# Mutating a nanobody against the toxin CcdB

The starting design is a nanobody whose CDR3 lies across a loop and strands of the target, while CDR2 rests against a helix. The target is CcdB from Burkholderiales genera incertae sedis.

Target sequence: MARYDVYANPSVRERPHTPFLLDVQNDFIDAIGSRVVIPLRSAADFGPPALRLNPVIEVDGLEYVLDTAALGAIVRSELRQPLANLRIHQPLIAEALDALFGAY

Starting nanobody: QVQLVESGGGSVQAGGSLRLSCAASGSLFGIQYVGWYRQAPGKQRELVAAITSGGSPGYADFVKGRFTISRDNAKNTVYLQMNSLKPEDTAVYYCKALRVIASGKAEIYNYWGQGTQVTVSS

Backbone model:
Amino acid sequence: MARYDVYANPSVRERPHTPFLLDVQNDFIDAIGSRVVIPLRSAADFGPPALRLNPVIEVDGLEYVLDTAALGAIVRSELRQPLANLRIHQPLIAEALDALFGAY
Amino acid sequence: QVQLVESGGGSVQAGGSLRLSCAASGSLFGIQYVGWYRQAPGKQRELVAAITSGGSPGYADFVKGRFTISRDNAKNTVYLQMNSLKPEDTAVYYCKALRVIASGKAEIYNYWGQGTQVTVSS
Repeated sequence: MARYDVYANPSVRERPHTPFLLDVQNDFIDAIGSRVVIPLRSAADFGPPALRLNPVIEVDGLEYVLDTAALGAIVRSELRQPLANLRIHQPLIAEALDALFGAY
Repeated sequence: QVQLVESGGGSVQAGGSLRLSCAASGSLFGIQYVGWYRQAPGKQRELVAAITSGGSPGYADFVKGRFTISRDNAKNTVYLQMNSLKPEDTAVYYCKALRVIASGKAEIYNYWGQGTQVTVSS
């Protein structure tokens, strides 16, 4: 379990619109029973993406929209084996978080 | 429409260096990032490095500090400086631009270059 790990959404109901969750929690924060995640949305179901806030990210050759403003916490036990890691895209993810929180 | 032209490939001995170039032309609005991918025979294409439109670089773990991606905005060109090359780096290297247009739902366009061969001999 590491930052930028991608998980299947444990909610079967949500999977058609939100197939994956992206872990964005700092690896130094590893004693807490939860992880901060951002939904990866099906592009067909996502409205107009906002520049920088909603980057398109590739998972296994398919494109998904990072719904950064919908970040939330999930209990660690809900997260299964990671499917991928998006560390190579950390600059896009970092720019999205900066857009959300207002970097100085 | 975006066109990408790679250059700078070739043959080099292990430990050597090459610099790949990806020159972009056409309508560059909406490019989210430019990435270098590689594909060795019998293997899947893999992302090596990417640079955002803002200039922030990202690297695959196997790069281990040997490669540097950069760009020159005046020339609309993205570079991959490859140092300490190993035989395992032998592959065709492709440049890709991901363009996103938000005219309602996301319109996602992937533009690929023709590829340039890199061969590293022991």

Numbering runs sequentially along each chain, not by an antibody scheme. Structures and binding outcomes are all computed predictions, not measurements.

Binder Q32, L98, V100 and I108 surround target V56, and binder T52 sits against target P91, L92 and E95. Binder D61 and K96 form salt bridges with target R87 and E58, respectively. Each step mutates the reference, the best design so far. Residues are the binder's unless labelled as the target's.

## Step 1: G54R, K105R, A106P

Q: What do two arginines and a proline do?

A: Predicted binding is improved, and this becomes the reference. In CDR3, P106 extends alanine's contact with target P49 to A43 and F46, plausibly because its rigid ring suits that nonpolar patch. R105 loses lysine's hydrogen bond to the target A44 backbone. In CDR2, R54 rests against target E95, though near the like-charged target R52, and S56 gains a hydrogen bond to target E95. No mutation can be credited alone.

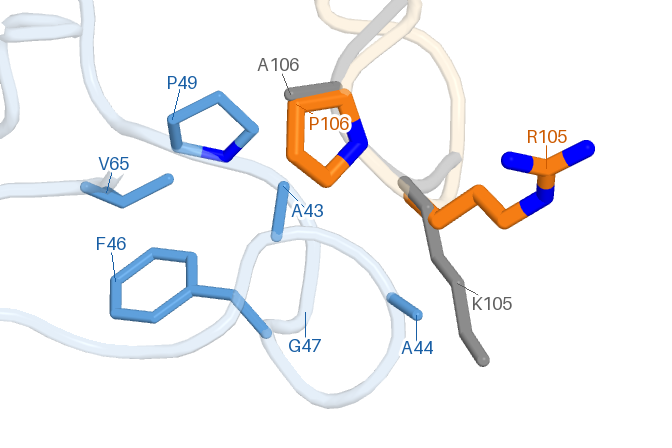
A106P and K105R near target A43, A44, F46 and P49, with old side chains gray, new ones orange and target residues blue. These views use one predicted model apiece and draw its polar contacts as dashes; the text follows the consensus of the predictions, so the two can differ.

## Step 2: Y33T, S56I, R105T

Q: How do three beta-branched side chains fare?

A: Predicted binding is weaker. T33, in CDR1, gives up tyrosine's packing against target H89 and L92, while T105 meets target A44. I56 touches target P91 and E95 but cannot hydrogen bond as serine did, a possible cost.

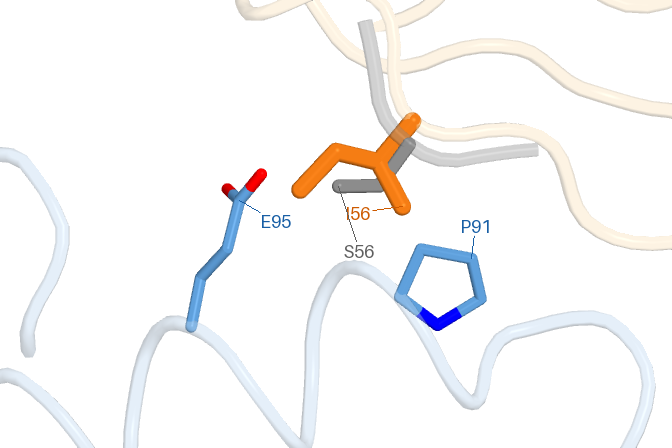
S56I beside target P91 and E95.

## Step 3: Y33L, S56Y, I101L

Q: What about two leucines and a tyrosine?

A: The modelled interaction gets much weaker. L33 keeps target L92 but loses H89, and Y56 replaces the hydrogen bond to target E95 with bulk. Position 101 makes no lasting contact either way. Q32 also stops packing against target V56, suggesting a wider disturbance.

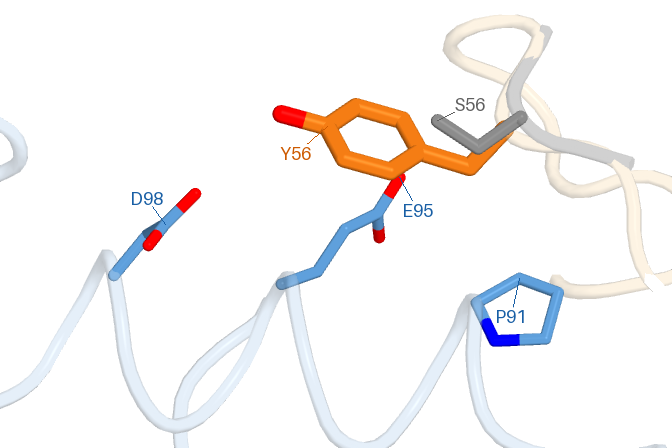
S56Y with target P91, E95 and D98.

## Step 4: R54G, P106L

Q: What if glycine returns at 54, with leucine at 106?

A: Predicted binding is reduced. G54 relieves the like-charge approach to target R52 but loses target E95. L106 keeps target A43 and P49 but misses F46. Either loss could matter.

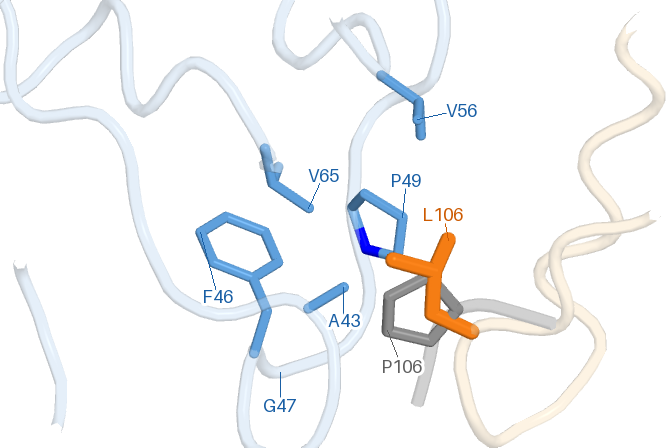
P106L near target A43, F46 and P49.

## Step 5: S56V, Y59L, P106V

Q: How do three aliphatic replacements compare?

A: Predicted binding is essentially unchanged, so the reference stays. V106 trades target A43 for V65 while holding F46 and P49, and V100 gains target L51. This may offset the hydrogen bonds to target E95 lost at 52 and 56. Position 59 still only grazes target I88.

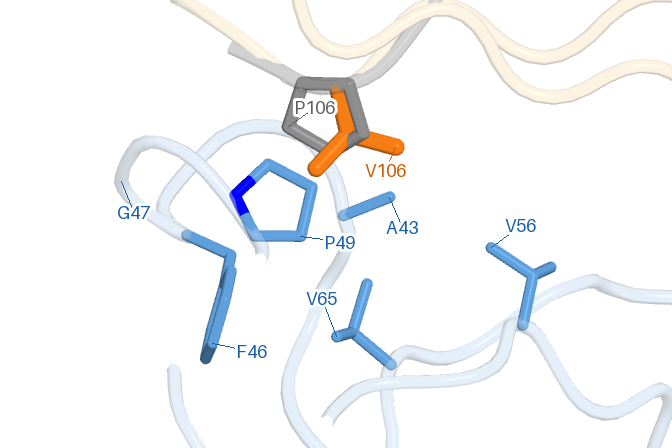
P106V among target A43, F46, P49 and V65.

## Step 6: T52F, L98F

Q: What happens with phenylalanine in both CDR2 and CDR3?

A: Predicted binding is far weaker, and the binder cannot be placed reliably. T52 fitted against the target helix and L98 against target V56. The rings may crowd either site, but no new contacts can be read.

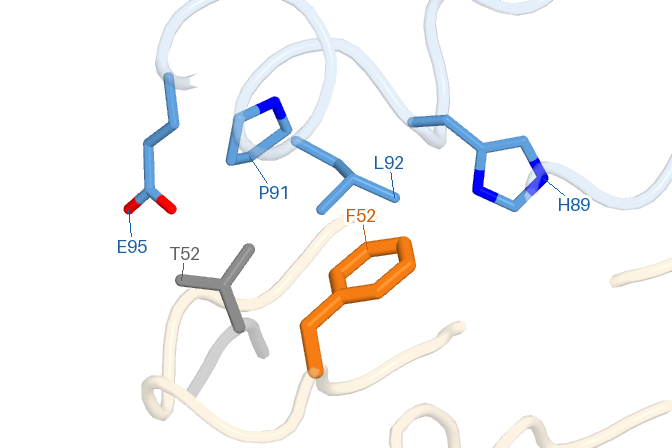
T52F with target P91, L92 and E95.

## Step 7: A102G, I108A

Q: What does trimming two CDR3 side chains do?

A: It sharply reduces predicted binding. G102 retains only a faint touch on target P49, and A108 hardly reaches target V56 and E63. R105 gains target A44, but the lost nonpolar packing probably outweighs that.

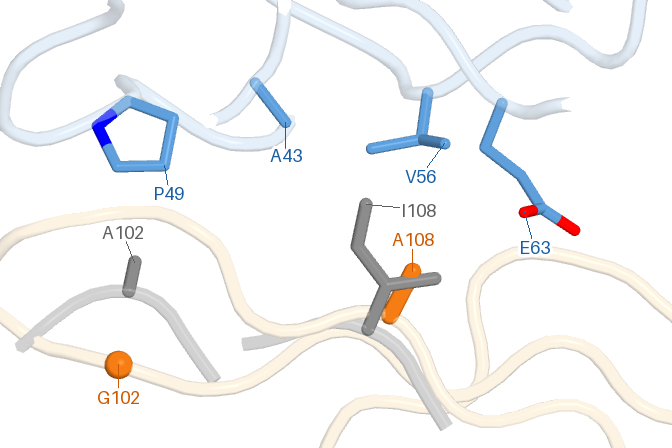
I108A and A102G near target P49, V56 and E63.

## Step 8: Y59P, V100T, N110G

Q: How do proline, threonine and glycine fare here?

A: The modelled interaction gets far weaker, with no trustworthy pose. Threonine puts a hydroxyl where valine met hydrophobic target V56, glycine cannot make N110's side-chain hydrogen bond to target E63, and proline may distort the CDR2 backbone. Any could contribute.

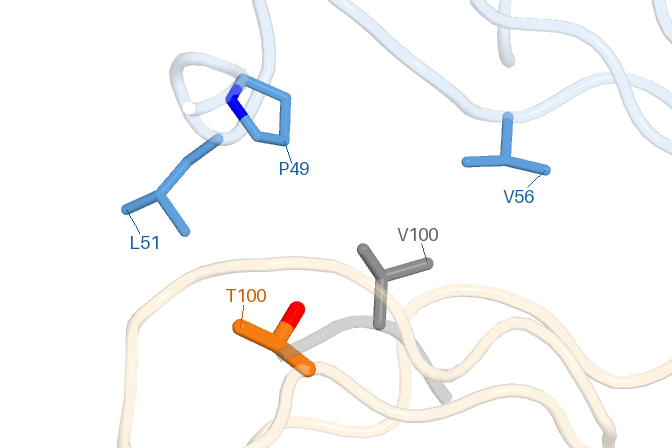
V100T, overlaid on the reference pose, with target P49, L51 and V56.

## Step 9: Q32W, Y59L, P106A

Q: What follows from tryptophan at 32, leucine at 59 and alanine at 106?

A: Predicted binding is greatly reduced. Q32, in CDR1, nestled against target P55, V56 and L92 and hydrogen bonded to the V56 backbone; tryptophan merely brushes target L51. A106 keeps only target P49, and L59 stays marginal. The starting design also had A106, so losing glutamine's fit is a plausible further cause.

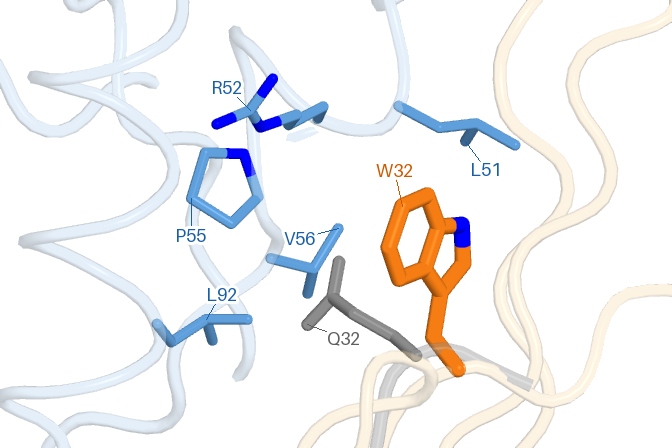
Q32W near target L51, P55, V56 and L92.

## Step 10: G58F, L98F

Q: What about phenylalanines at 58 and 98?

A: Predicted binding is much weaker, and the pose is uncertain. G58 lay just beside target I88 and P91, perhaps leaving no room for a ring. L98F, at target V56, recurs from step 6, making it suspect without isolating it.

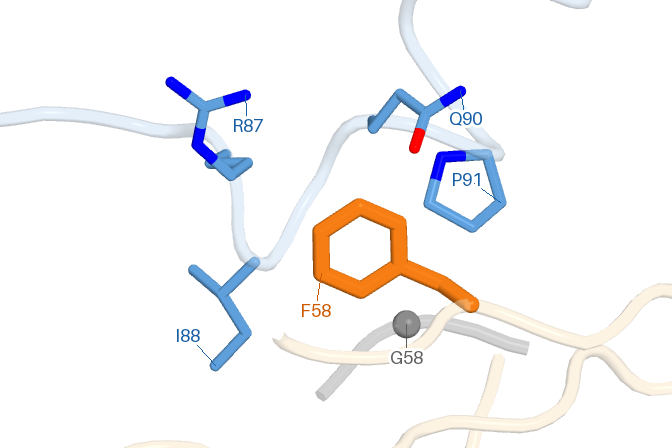
G58F with target R87, I88 and P91.

## Step 11: R54Q, Y59M, P106R

Q: What if arginine moves from 54 to 106, with methionine at 59?

A: The modelled interaction gets weaker. Q54 keeps target E95 without the nearby like charge, and M59 still skims target I88. R106 contacts target F46, P49 and V65, much as valine did, but its charge may suit this nonpolar patch poorly.

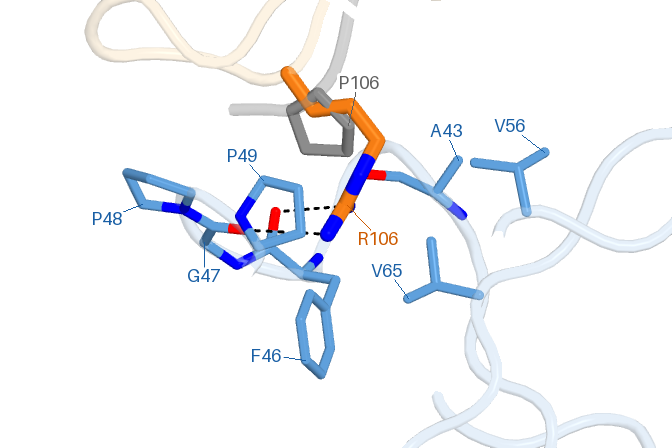
P106R near target F46, P49 and V65.

## Step 12: R54Y, P57L

Q: How does CDR2 respond to tyrosine and leucine?

A: Predicted binding is reduced. Y54 lies against target R52 and E95, L57 grazes target P91 as proline did, and Y33 loses target H89. The contacts offer no clear explanation; arginine's charge or proline's stiffness may be missed.

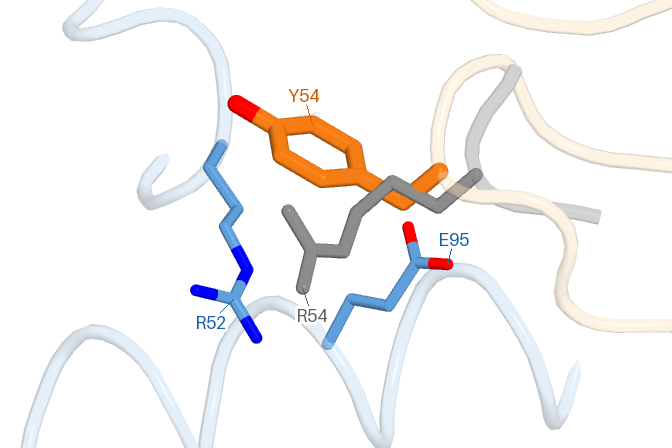
R54Y beside target R52 and E95.

## Step 13: T52P, A102F

Q: What do proline at 52 and phenylalanine at 102 bring?

A: Much weaker predicted binding. P52 keeps target L92 but loses P91 and E95, and S56 loses its hydrogen bond too. F102 adds target L51 and R54 forms a salt bridge with target E95, yet these apparently cannot replace threonine's fit.

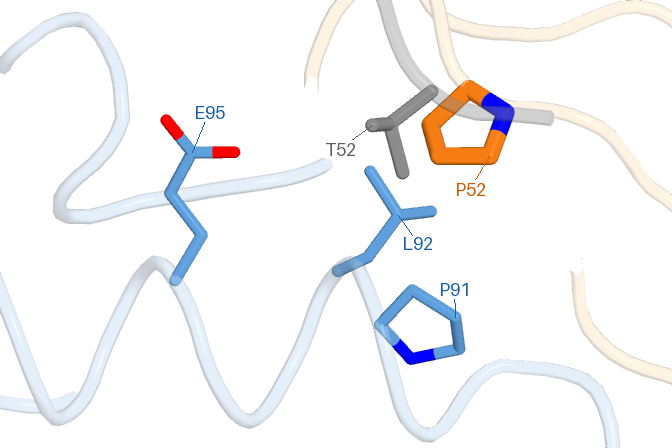
T52P with target P91, L92 and E95.

## Step 14: T52A, V100A

Q: What if both positions shrink to alanine?

A: Predicted binding is greatly reduced. A52 scarcely reaches the target helix, and A100 only brushes target L51 and V56. Q32, S56 and P106 also shed contacts, suggesting that the shorter side chains loosen the whole interface.

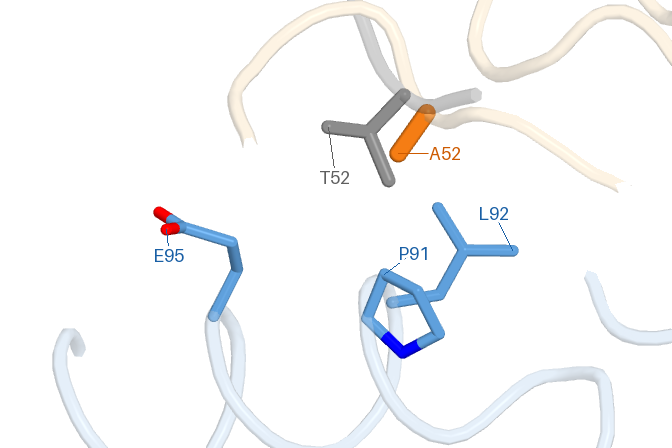
T52A near target P91, L92 and E95.

## Step 15: Y59R, L98N, I108V

Q: How do two polar replacements and a shorter branch fare?

A: Predicted binding is weaker. V108 preserves isoleucine's contacts with target V56 and E63, and R59 remains peripheral. Polar N98 loses leucine's hold on target V56, the likeliest cost.

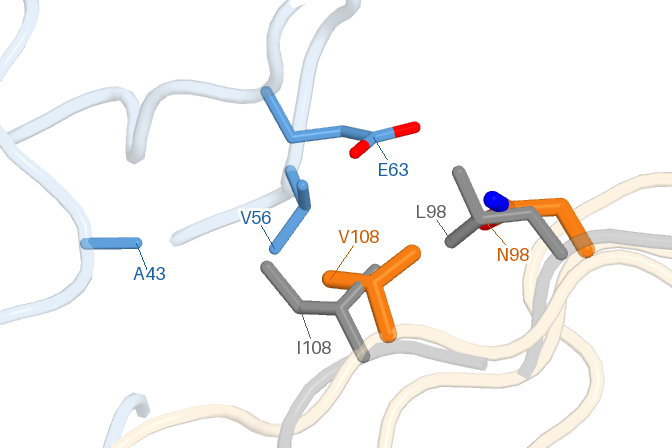
I108V and L98N with target V56 and E63.

## Step 16: Y33T, S56N

Q: What happens when threonine at 33 is paired with asparagine at 56?

A: The modelled interaction gets stronger, making this the new reference. T33 again gives up packing against target H89 and L92. N56 loses target P91 but keeps the hydrogen bond to E95, its amide being a suitable donor for a carboxylate. Since Y33T also appeared in step 2, that decline probably involved S56I or R105T.

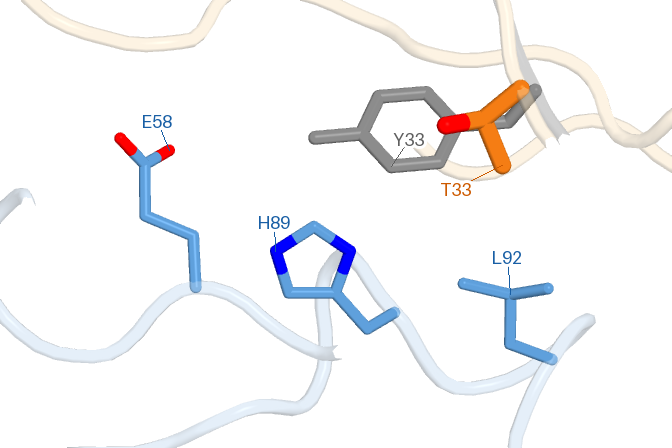
Y33T near target E58, H89 and L92.

## Step 17: R54G, Y59V, I108R

Q: What about glycine at 54, valine at 59 and arginine at 108?

A: Predicted binding is far weaker, with no dependable pose. Glycine removes the side chain that met target R52 and E95, while position 59 had little contact. Arginine at 108 could in principle pair with target E63, but may fit badly against hydrophobic target V56.

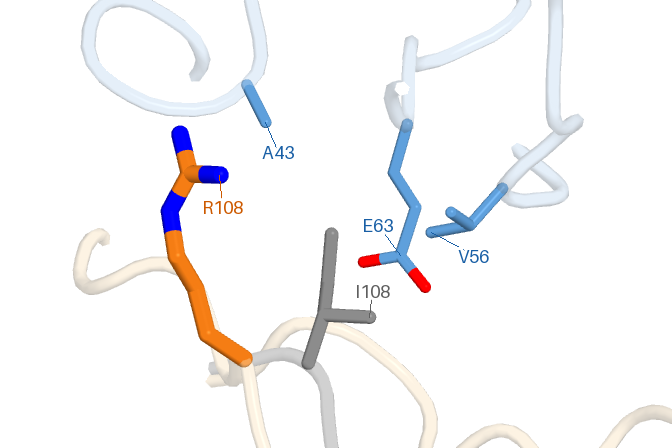
I108R with target A43, V56 and E63.

## Step 18: P57F, P106V

Q: What does replacing two prolines do?

A: It reduces predicted binding. V106 again trades target A43 for V65, and F57 only skims target P91. P106V was tolerated in the step 5 combination, and both variants lacking P57 fared worse, so that proline may help shape CDR2.

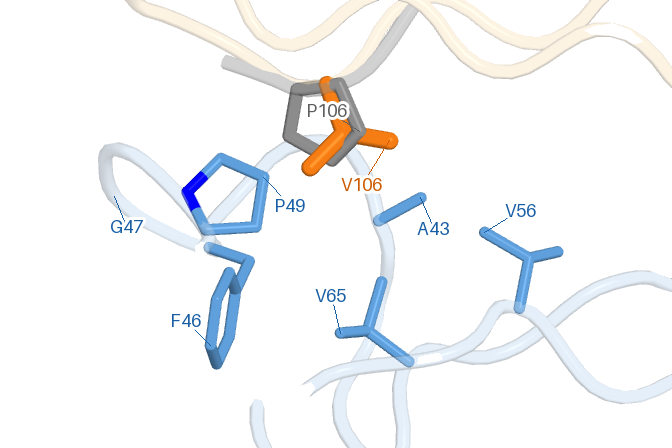
P106V beside target A43, F46, P49 and V65.

## Step 19: F29S, G104R

Q: How do serine in CDR1 and arginine in CDR3 fare?

A: Predicted binding is improved, and both are kept. Position 29 has no lasting target contact before or after, and R104, like glycine, only brushes the target loop around G47 and P48. P106 gains target V65, hinting that CDR3 settles differently, but direct contacts do not explain the gain.

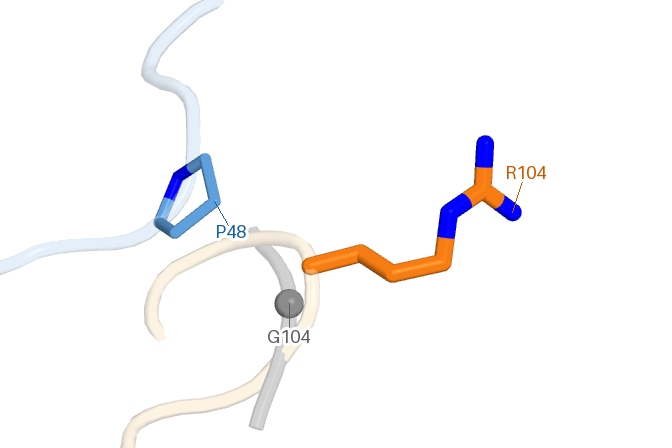
G104R near target P48.

## The final design

The best design comes from step 19 and carries F29S, Y33T, G54R, S56N, G104R, K105R and A106P. Its predicted binding is far stronger than the starting design's, with a confidently modelled interface.

Final nanobody: QVQLVESGGGSVQAGGSLRLSCAASGSLSGIQTVGWYRQAPGKQRELVAAITSRGNPGYADFVKGRFTISRDNAKNTVYLQMNSLKPEDTAVYYCKALRVIASRRPEIYNYWGQGTQVTVSS

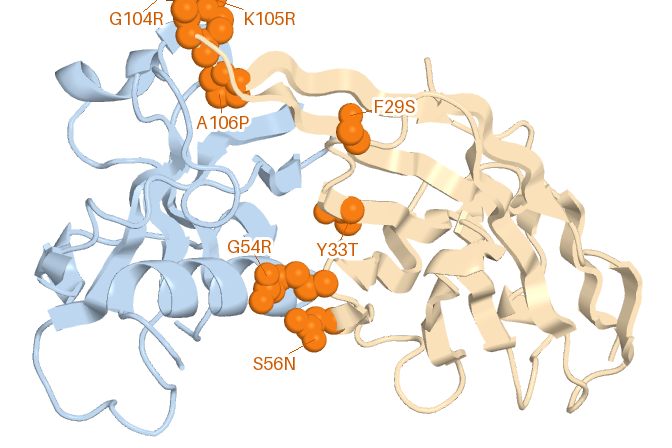
The final complex, with the target pale blue, the binder pale orange and side chains that differ from the start as orange spheres.

## What this target wants

The predictions favor medium-sized aliphatic side chains around target V56, supplied by binder L98, V100 and I108, with Q32 hydrogen bonding to its backbone. At target F46, P49, L51 and V65, they favor compact nonpolar residues such as binder A102 and P106.

At the target helix they favor the small, branched T52, with a hydrogen-bond donor such as N56 facing target E95 and arginine at 54. Binder D61, K96, Y37 and N110 complement target R87, E58 and E63 with charges and hydrogen bonds, though none was tested alone.

Because mutations came in groups, the cautions are inferences. The predictions disfavor shrinking the residues around target V56 to alanine or making them polar, placing large rings at 32, 52, 56, 58 or 98, putting arginine at 106 or 108, and replacing T52 or P57.